# Side-chain preferences of a minibinder against a Eubacteriales acetyltransferase

The target was an acetyltransferase from Eubacteriales. Its binding site combined a helix bearing aromatic residues, a neighboring proline-containing loop and a lysine-rich stretch of strands.

Target sequence: MKESIYPQMKIIETDKYILRPICQEDAPSMFEYYSQAKVVKYLPIKPHKSIAQTKRFIRTYFIDSYKKGYVNHWAIIDKTNKKLIGNIGLNNVSQKDKEAEIGICINPLYWGNDIATELTKNSLKYGFMNLNLEKIIAKTYEENPRTRKSLESLGFRYVNTFNKKVMENDKVKYIKCDRYELTRKEYILSRYS

Starting sequence of the 63-residue minibinder: MFDLDKMSDKELEKLFKVLVEFGENDLDKDEFKKLIKKYFDVDDDIDLDEFKMLFVNFHFKYR

Modelled complex:
């Protein structure tokens, strides 16, 4: 029987950011954006009401899920002021299916920068090279889309548009969602062509 | 107990309210049982670890 196939997540340093695994002490900084309605609009949660709630969310959704191999997220630290400004990584990681989905959540004070495109490159490298995934999925909503240009610049191909069930204002709603995919073969070829 | 693929929209809305209250509070086992009984006609005790997995699965499915 195989041992764990999820290596310890390494700290990643870019010109502007440090990416490190999320920890319980991040709760105050993460609460700053998880408490905002516009941040959680398309997430199946309500805005967090307390740092304690965010701390429990970190335990269940990030820490325990990482231990089970299901989620791999980094805190994003801005080098200039050492502030935690968001979290990024892979959701729905399946070693059986060799697939995962891109996930990102950014503090609104830092929206309007090209953070998502730049840092998603690190998530792709991790998924394909460290986790040996065969396919990585990106989904974007019409009301808050990642631009087609941005995803295509990362190598993703549009696959289809579908109606996705979401929770909005305590109600099930259906919104249009674009699905993009990038295979390991496509990723490797783009690096060496 | 909870098969997300077979739940109606109204059942999902009810489950969401339970998950929100679960996340907002630090429930012990007795408080958890009361929360489940408040919203559902429970058959047997639902295991807290199984419910935490439902919490995670719900977030991934409907994010």
């Amino acid at each position: 029987m195989k041992e764990s196939i999820y290596p310890q997540m390494k700290i990643i340093e870019t010109d502007k950011y440090i990416l490190r695994p999320i920890c319980q002490e991040d709760a105050p900084s993460m609460f700053e954006y998880y408490s905002q309605a516009k941040v959680v609009k398309y997430l199946p949660i309500k805005p967090h009401k307390s740092i304690a709630q965010t701390k429990r969310f970190i335990r269940t959704y990030f820490i325990d899920s990482y231990k089970k191999g299901y989620v791999n997220h980094w805190a994003i630290i801005d080098k200039t002021n050492k502030k935690l400004i968001g979290n990024i990584g892979l959701n729905n990681v399946s070693q059986k299916d060799k697939e995962a989905e891109i996930g990102i959540c950014i503090n609104p004070l830092y929206w309007g920068n090209d953070i998502a495109t730049e840092l998603t490159k690190n998530s792709l490298k991790y998924g394909f090279m460290n986790l040996n995934l065969e396919k990585i999925i990106a989904k974007t909503y019409e009301e808050n889309p990642r631009t087609r240009k941005s995803l295509e610049s990362l190598g993703f191909r549009y696959v289809n548009t579908f109606n996705k069930k979401v929770m909005e204002n305590d109600k099930v709603k259906y919104i249009k969602c674009d699905r993009y995919e990038l295979t390991r073969k496509e990723y490797i070829l783009s690096r060496y062509s | 107990m909870f098969d997300l693929d077979k739940m109606s929209d109204k059942e999902l809305e009810k489950l969401f309210k339970v998950l929100v209250e679960f996340g907002e509070n630090d429930l012990d086992k007795d408080e958890f049982k009361k929360l489940i009984k408040k919203y559902f006609d429970v058959d047997d005790d639902i295991d807290l670890d199984e419910f935490k997995m439902l919490f995670v699965n719900f977030h991934f499915k409907y994010r």

The binder engaged this site mainly through helix 1, helix 3 and the loop following each. Every candidate carried one mutation and was compared with the parent, the best design at that point. All structures and binding effects were computed, so experiments might give different results.

## F55G

Binder Phe55, which lay in helix 3 against target Phe57 and Thr60, was replaced by glycine. The calculation strongly disfavored this candidate, and the starting design remained the parent. No reliable binding pose emerged. Glycine probably both stripped nonpolar surface from the interface and made the helix less stable.

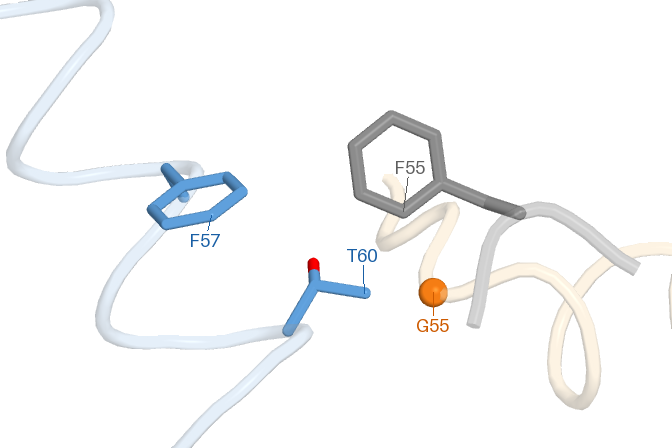
F55G laid onto the parent's pose near target Phe57 and Thr60, with the old side chain in gray, the new residue in orange and target residues in blue. These views use one predicted model apiece and draw its polar contacts as dashes; a bond that most other predictions lack is treated as absent in the text.

## E13D

In helix 1, binder Glu13 was shortened to aspartate. The glutamate had rested against target Lys171 and Val172, forming a salt bridge with the former and a hydrogen bond to the backbone of the latter. Binding was predicted to weaken greatly, and the mutation was dropped. The complex could not be modelled with confidence. Since the charge was preserved, shorter reach or aspartate's lower helix propensity was the likelier cause.

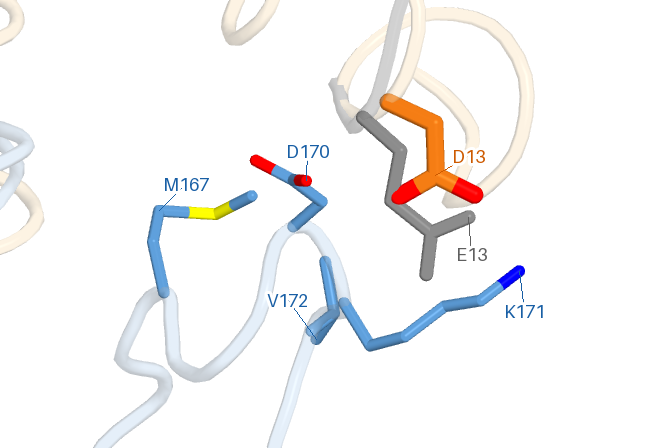
E13D overlaid on the parent's pose, beside target Met167, Asp170, Lys171 and Val172.

## G23L

Leucine replaced binder Gly23, a helix 1 residue whose only contact was a backbone hydrogen bond to target Arg56. The modelled interface improved, and G23L was carried forward. Leu23 kept that bond and settled against target Gln53, Arg56 and Phe57, although binder Asp26 lost contact with Arg56. The added side chain probably covered unused surface on the target helix while steadying the binder's own.

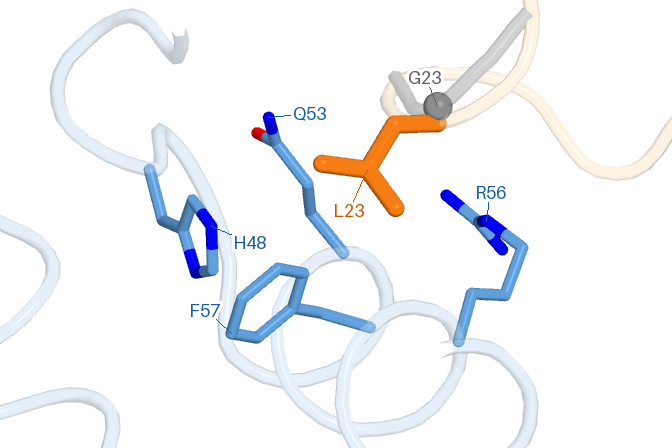
G23L with target His48, Gln53, Arg56 and Phe57.

## F16Y

Binder Phe16 in helix 1 spanned target Pro44, Ile45 and Lys46 on one side and Met167 and Asp170 on the other. Its mutation to tyrosine was predicted to weaken binding and was not kept. The ring still met target Pro44, Met167 and Asp170 but lost Ile45 and Lys46, suggesting that it had shifted to accommodate the polar hydroxyl.

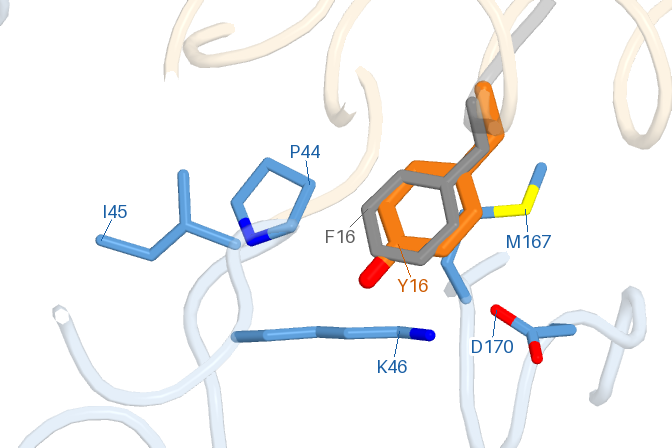
F16Y among target Pro44, Ile45, Lys46, Met167 and Asp170.

## E24D

At the end of helix 1, binder Glu24 became aspartate. It had lain against target Lys49 and Gln53, with a salt bridge to Lys49 and a backbone hydrogen bond to target Arg56. The modelled interface deteriorated, so glutamate stayed. Asp24 preserved both polar links and added a hydrogen bond to Gln53, but the packing at this position disappeared, as did that of binder Leu23 against Gln53. The new bond apparently did not repay those losses.

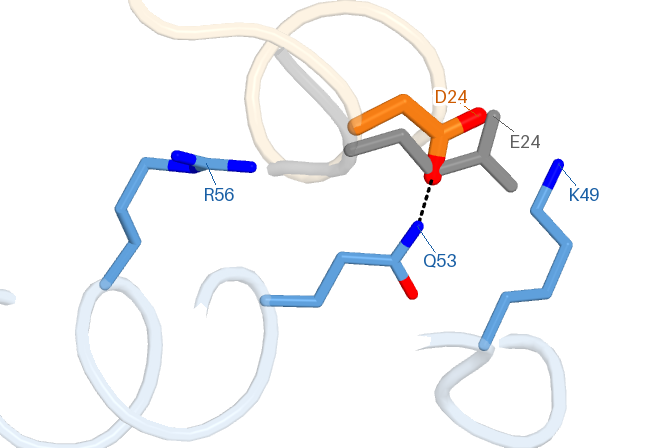
E24D alongside target Lys49, Gln53 and Arg56.

## F60Y

Tyrosine was substituted for binder Phe60, which reached from helix 3 to target Tyr61, Tyr70, Val71, Asn91 and Asn92. Predicted binding was essentially unchanged, and the parent was retained. Tyr60 contacted target Val71 and Asn91, hydrogen-bonded to the Tyr61 backbone and used its own backbone to bond with Asn92. Elsewhere, binder Leu23 gained a contact while binder Lys52 and Phe55 lost packing on the target helix, so the changes may have cancelled.

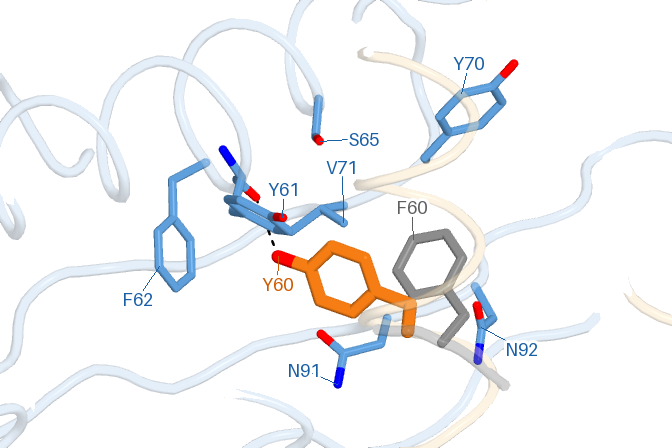
F60Y surrounded by target Tyr61, Phe62, Tyr70, Val71, Asn91 and Asn92.

## R63N

The binder's C-terminal Arg63 was changed to asparagine. In the parent it touched target Pro44, formed a salt bridge with target Glu101 and made backbone hydrogen bonds to target Tyr141 and Lys164. This candidate was disfavored by the calculation and set aside. Asn63 retained everything except the salt bridge, which pointed to a benefit from the long, positively charged side chain.

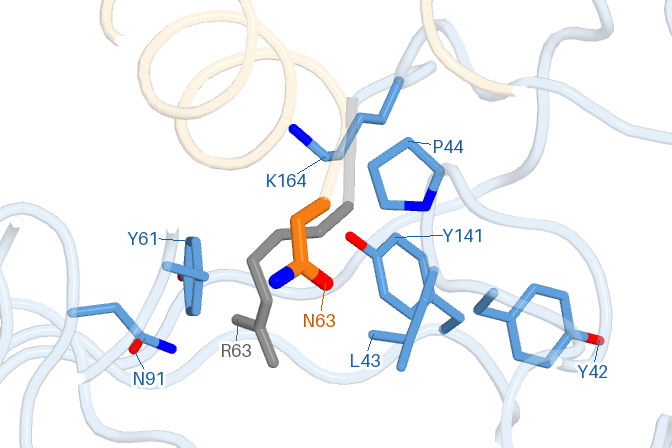
R63N near target Leu43, Pro44, Tyr141 and Lys164.

## E13M

Methionine took the place of binder Glu13, the partner of target Lys171 and Val172. The calculation showed no clear preference, leaving the parent in place. Met13 gave up the salt bridge and hydrogen bond but lay along target Met167, Asp170, Lys171 and Val172, while contacts at the binder's C-terminus rearranged. Together with E13D, this suggested that a long, helix-compatible side chain mattered more here than negative charge.

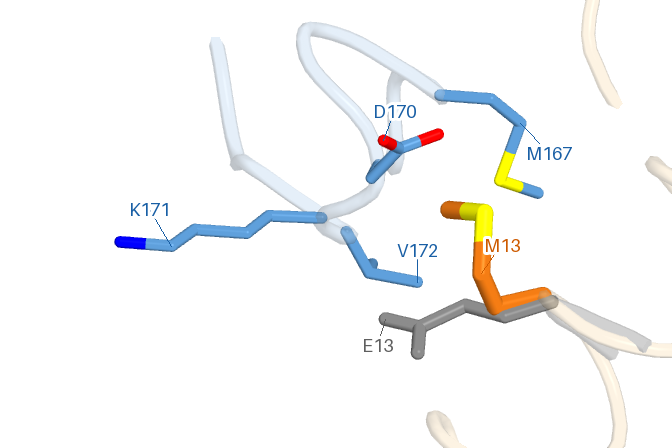
E13M with target Met167, Asp170, Lys171 and Val172.

## L12V

Binder Leu12, which leaned on target Lys165 from helix 1, was mutated to valine. The modelled interface was about as good as before, and leucine was kept. Val12 touched target Val172 instead, and binder Arg63 lost contact with target Pro44. One modest contact seemed to substitute for another.

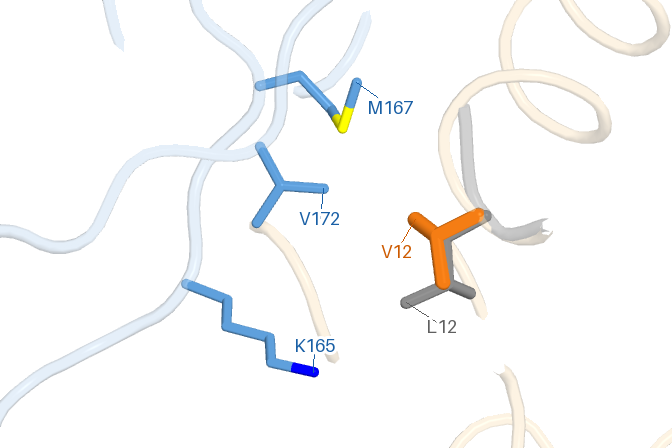
L12V beside target Lys165, Met167 and Val172.

## F55M

The ring of binder Phe55, in contact with target Phe57 and Thr60, was exchanged for a flexible methionine. The mutation was predicted to strengthen binding and joined G23L in the parent. Met55 itself only grazed target Tyr61, but binder Leu19 now met Tyr61 and binder Phe22 met Thr60. Binder Glu24, Lys52 and Phe60 lost some packing, and binder Lys10 approached the like-charged target Lys171. The benefit was probably indirect, with methionine letting helix 1 sit better against the target.

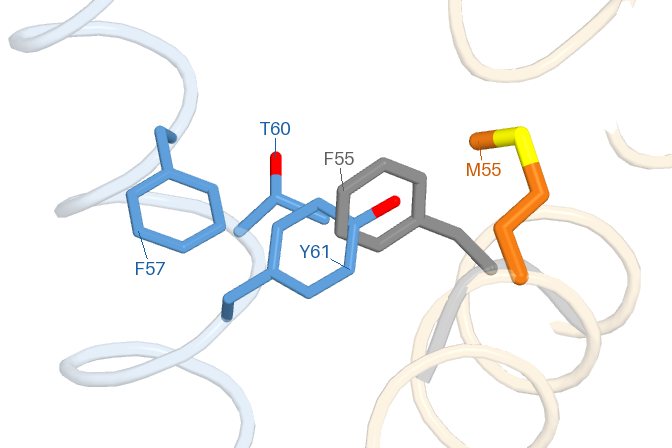
F55M next to target Phe57, Thr60 and Tyr61.

## F16D

Aspartate replaced binder Phe16, whose ring contacted target Pro44, Ile45, Lys46, Met167 and Asp170. Predicted binding weakened sharply, and the candidate was discarded. The calculation could not place the binder reliably. A short carboxylate presumably left the ring's space unfilled while bringing negative charge near target Asp170.

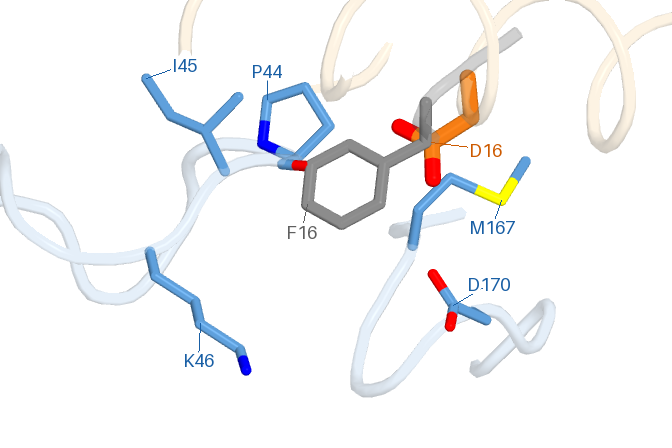
F16D with target Pro44, Ile45, Lys46, Met167 and Asp170.

## L19V

Binder Leu19 in helix 1, resting against target Tyr61, was trimmed to valine. The calculation favored this candidate, which became the parent. Val19 made only glancing contact with target Pro44, Ile45 and Tyr61. Binder Leu12, Phe16 and Lys52 gained contacts with target Val172, Asn169 and Thr60, respectively, whereas binder Asp9 lost a hydrogen bond to target Tyr174 and binder Leu23 and Glu24 lost some packing. A smaller residue may have eased the fit of its neighbors, though the contacts gave no clear explanation.

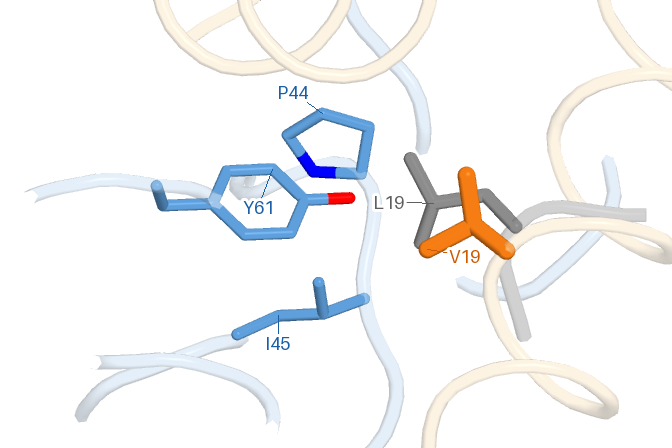
L19V near target Pro44, Ile45 and Tyr61.

## V56E

In helix 3, binder Val56 sat among target Thr60, Tyr61, Ser65 and Tyr70. With glutamate in its place, the modelled interface deteriorated severely, so valine was retained. No dependable pose was obtained. The likely cause was the cost of burying a larger, charged group in a partly aromatic patch.

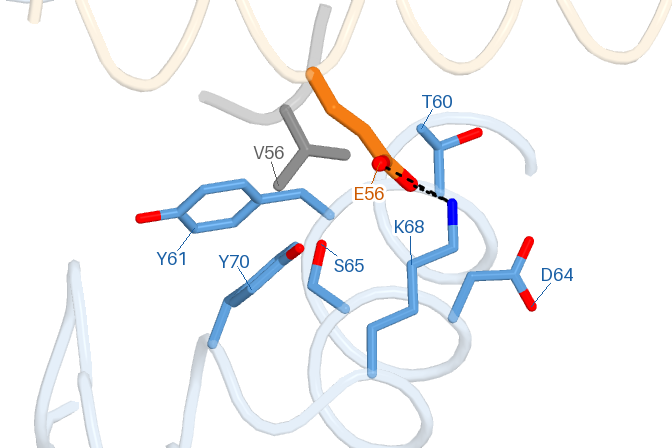
V56E amid target Thr60, Tyr61, Asp64, Ser65, Lys68 and Tyr70.

## E24R

Arginine reversed the charge of binder Glu24, which formed a salt bridge with target Lys49 and a backbone hydrogen bond to target Arg56. Weaker binding was predicted, and the parent stood. Arg24 kept the backbone bond and extended along target Lys46, Lys49 and Gln53, with mixed contact changes elsewhere. Trading attraction to Lys49 for repulsion probably outweighed the added packing.

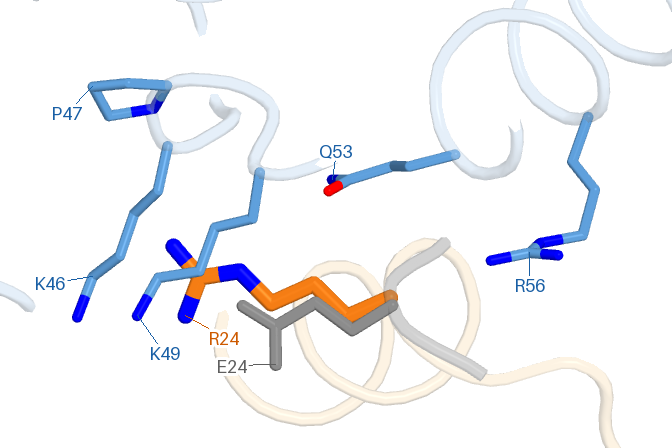
E24R alongside target Lys46, Pro47, Lys49, Gln53 and Arg56.

## F60D

Binder Phe60, which in this parent touched target Phe62 and Asn91, was mutated to aspartate. The change was heavily disfavored by the calculation and was not adopted. Asp60 contacted only target Asn92, and binder Phe16, Phe22 and Met53 also lost packing. Given that tyrosine had been tolerated, the position appeared to need a large ring more than strict hydrophobicity.

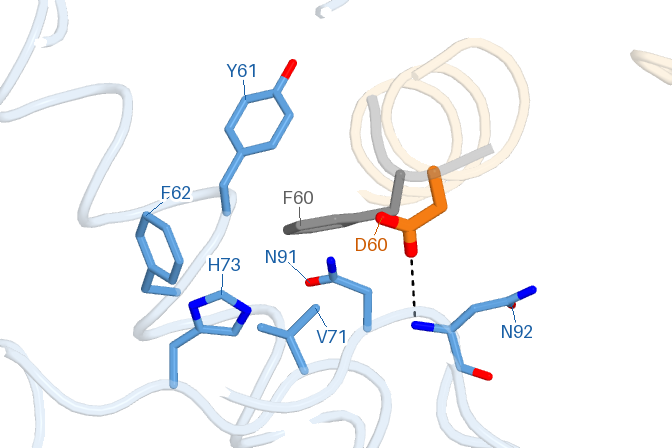
F60D with target Tyr61, Phe62, Val71, His73, Asn91 and Asn92.

## V19Y

Tyrosine replaced binder Val19, which had only brushed target Pro44, Ile45 and Tyr61. The mutation was predicted to weaken binding substantially, and valine stayed. Tyr19 pressed against Ile45 and Tyr61 and hydrogen-bonded to the Pro44 backbone, but binder Phe16, Phe22 and Met53 parted from target Asn169, Thr60 and Ser65, respectively. The bulky ring may have acted as a wedge, gaining local contacts at the expense of the wider fit.

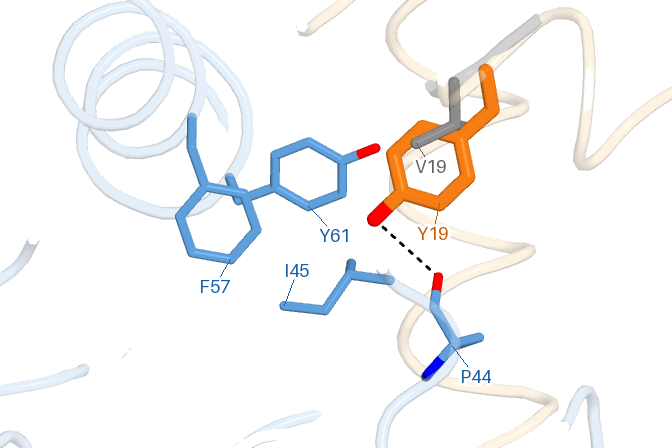
V19Y beside target Pro44, Ile45, Phe57 and Tyr61.

## F16D in the Val19 parent

Binder Phe16 was again changed to aspartate, now in a parent where it touched target Asn169 as well as Pro44, Ile45, Lys46, Met167 and Asp170. The calculation strongly disfavored the candidate, and phenylalanine was kept. As before, the binding pose was uncertain, consistent with this ring anchoring helix 1 between two target segments.

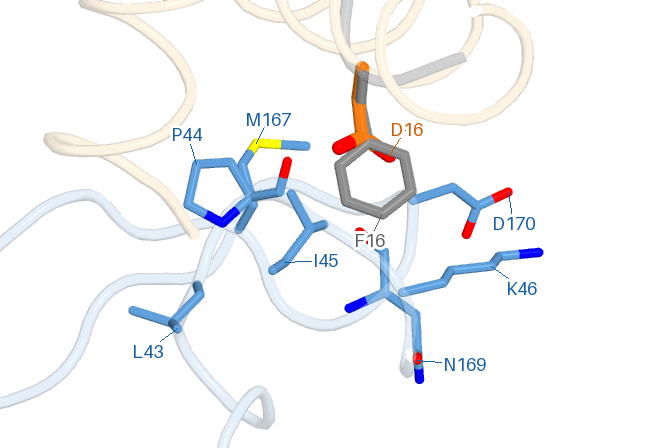
F16D laid onto the parent's pose, with target Pro44, Ile45, Lys46, Met167, Asn169 and Asp170.

## G23L+F55M+L19V

The best design combined G23L+F55M+L19V. It was predicted to bind far more strongly than the starting design, and its interface was modelled with confidence.

Final sequence: MFDLDKMSDKELEKLFKVVVEFLENDLDKDEFKKLIKKYFDVDDDIDLDEFKMLMVNFHFKYR

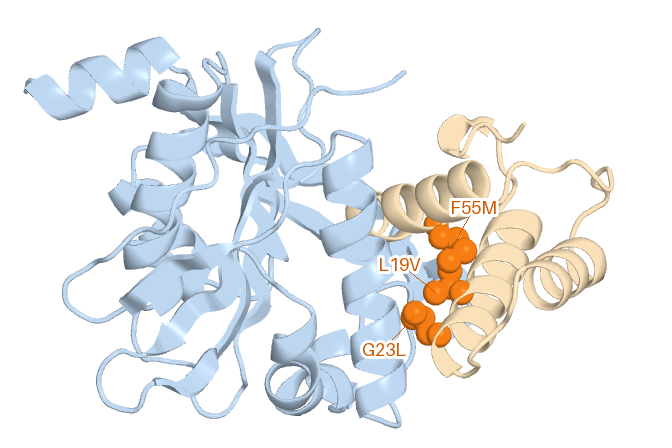
The final complex, with the target in pale blue, the binder in pale orange and the side chains of binder Val19, Leu23 and Met55 as orange spheres.

## What the predictions favored

The predictions favored a binder with nonpolar anchors on both contacting helices. On helix 1, Phe16 bridged the target's Pro44 loop and Met167 region, and Leu23 covered the target helix near Phe57. On helix 3, the preferred residues were a compact Val56 and an aromatic residue, phenylalanine or tyrosine, at position 60. Binder Phe58 and His59 also contacted the target around Pro44 but were not varied.

Around these anchors, the calculation preferred long side chains: glutamate or methionine at binder position 13, glutamate at 24 facing target Lys49, and arginine at 63, although its salt bridge was absent from the final model. Binder position 12 accepted leucine or valine. Positions 19 and 55 fared best with valine and methionine, which made little direct contact and probably let their neighbors fit.

The binder substitutions to avoid, according to the predictions, were acidic residues at 16, 56 and 60, shortening to aspartate at 13 or 24, positive charge at 24, asparagine at 63, glycine at 23 or 55, and tyrosine at 16 or, especially, 19.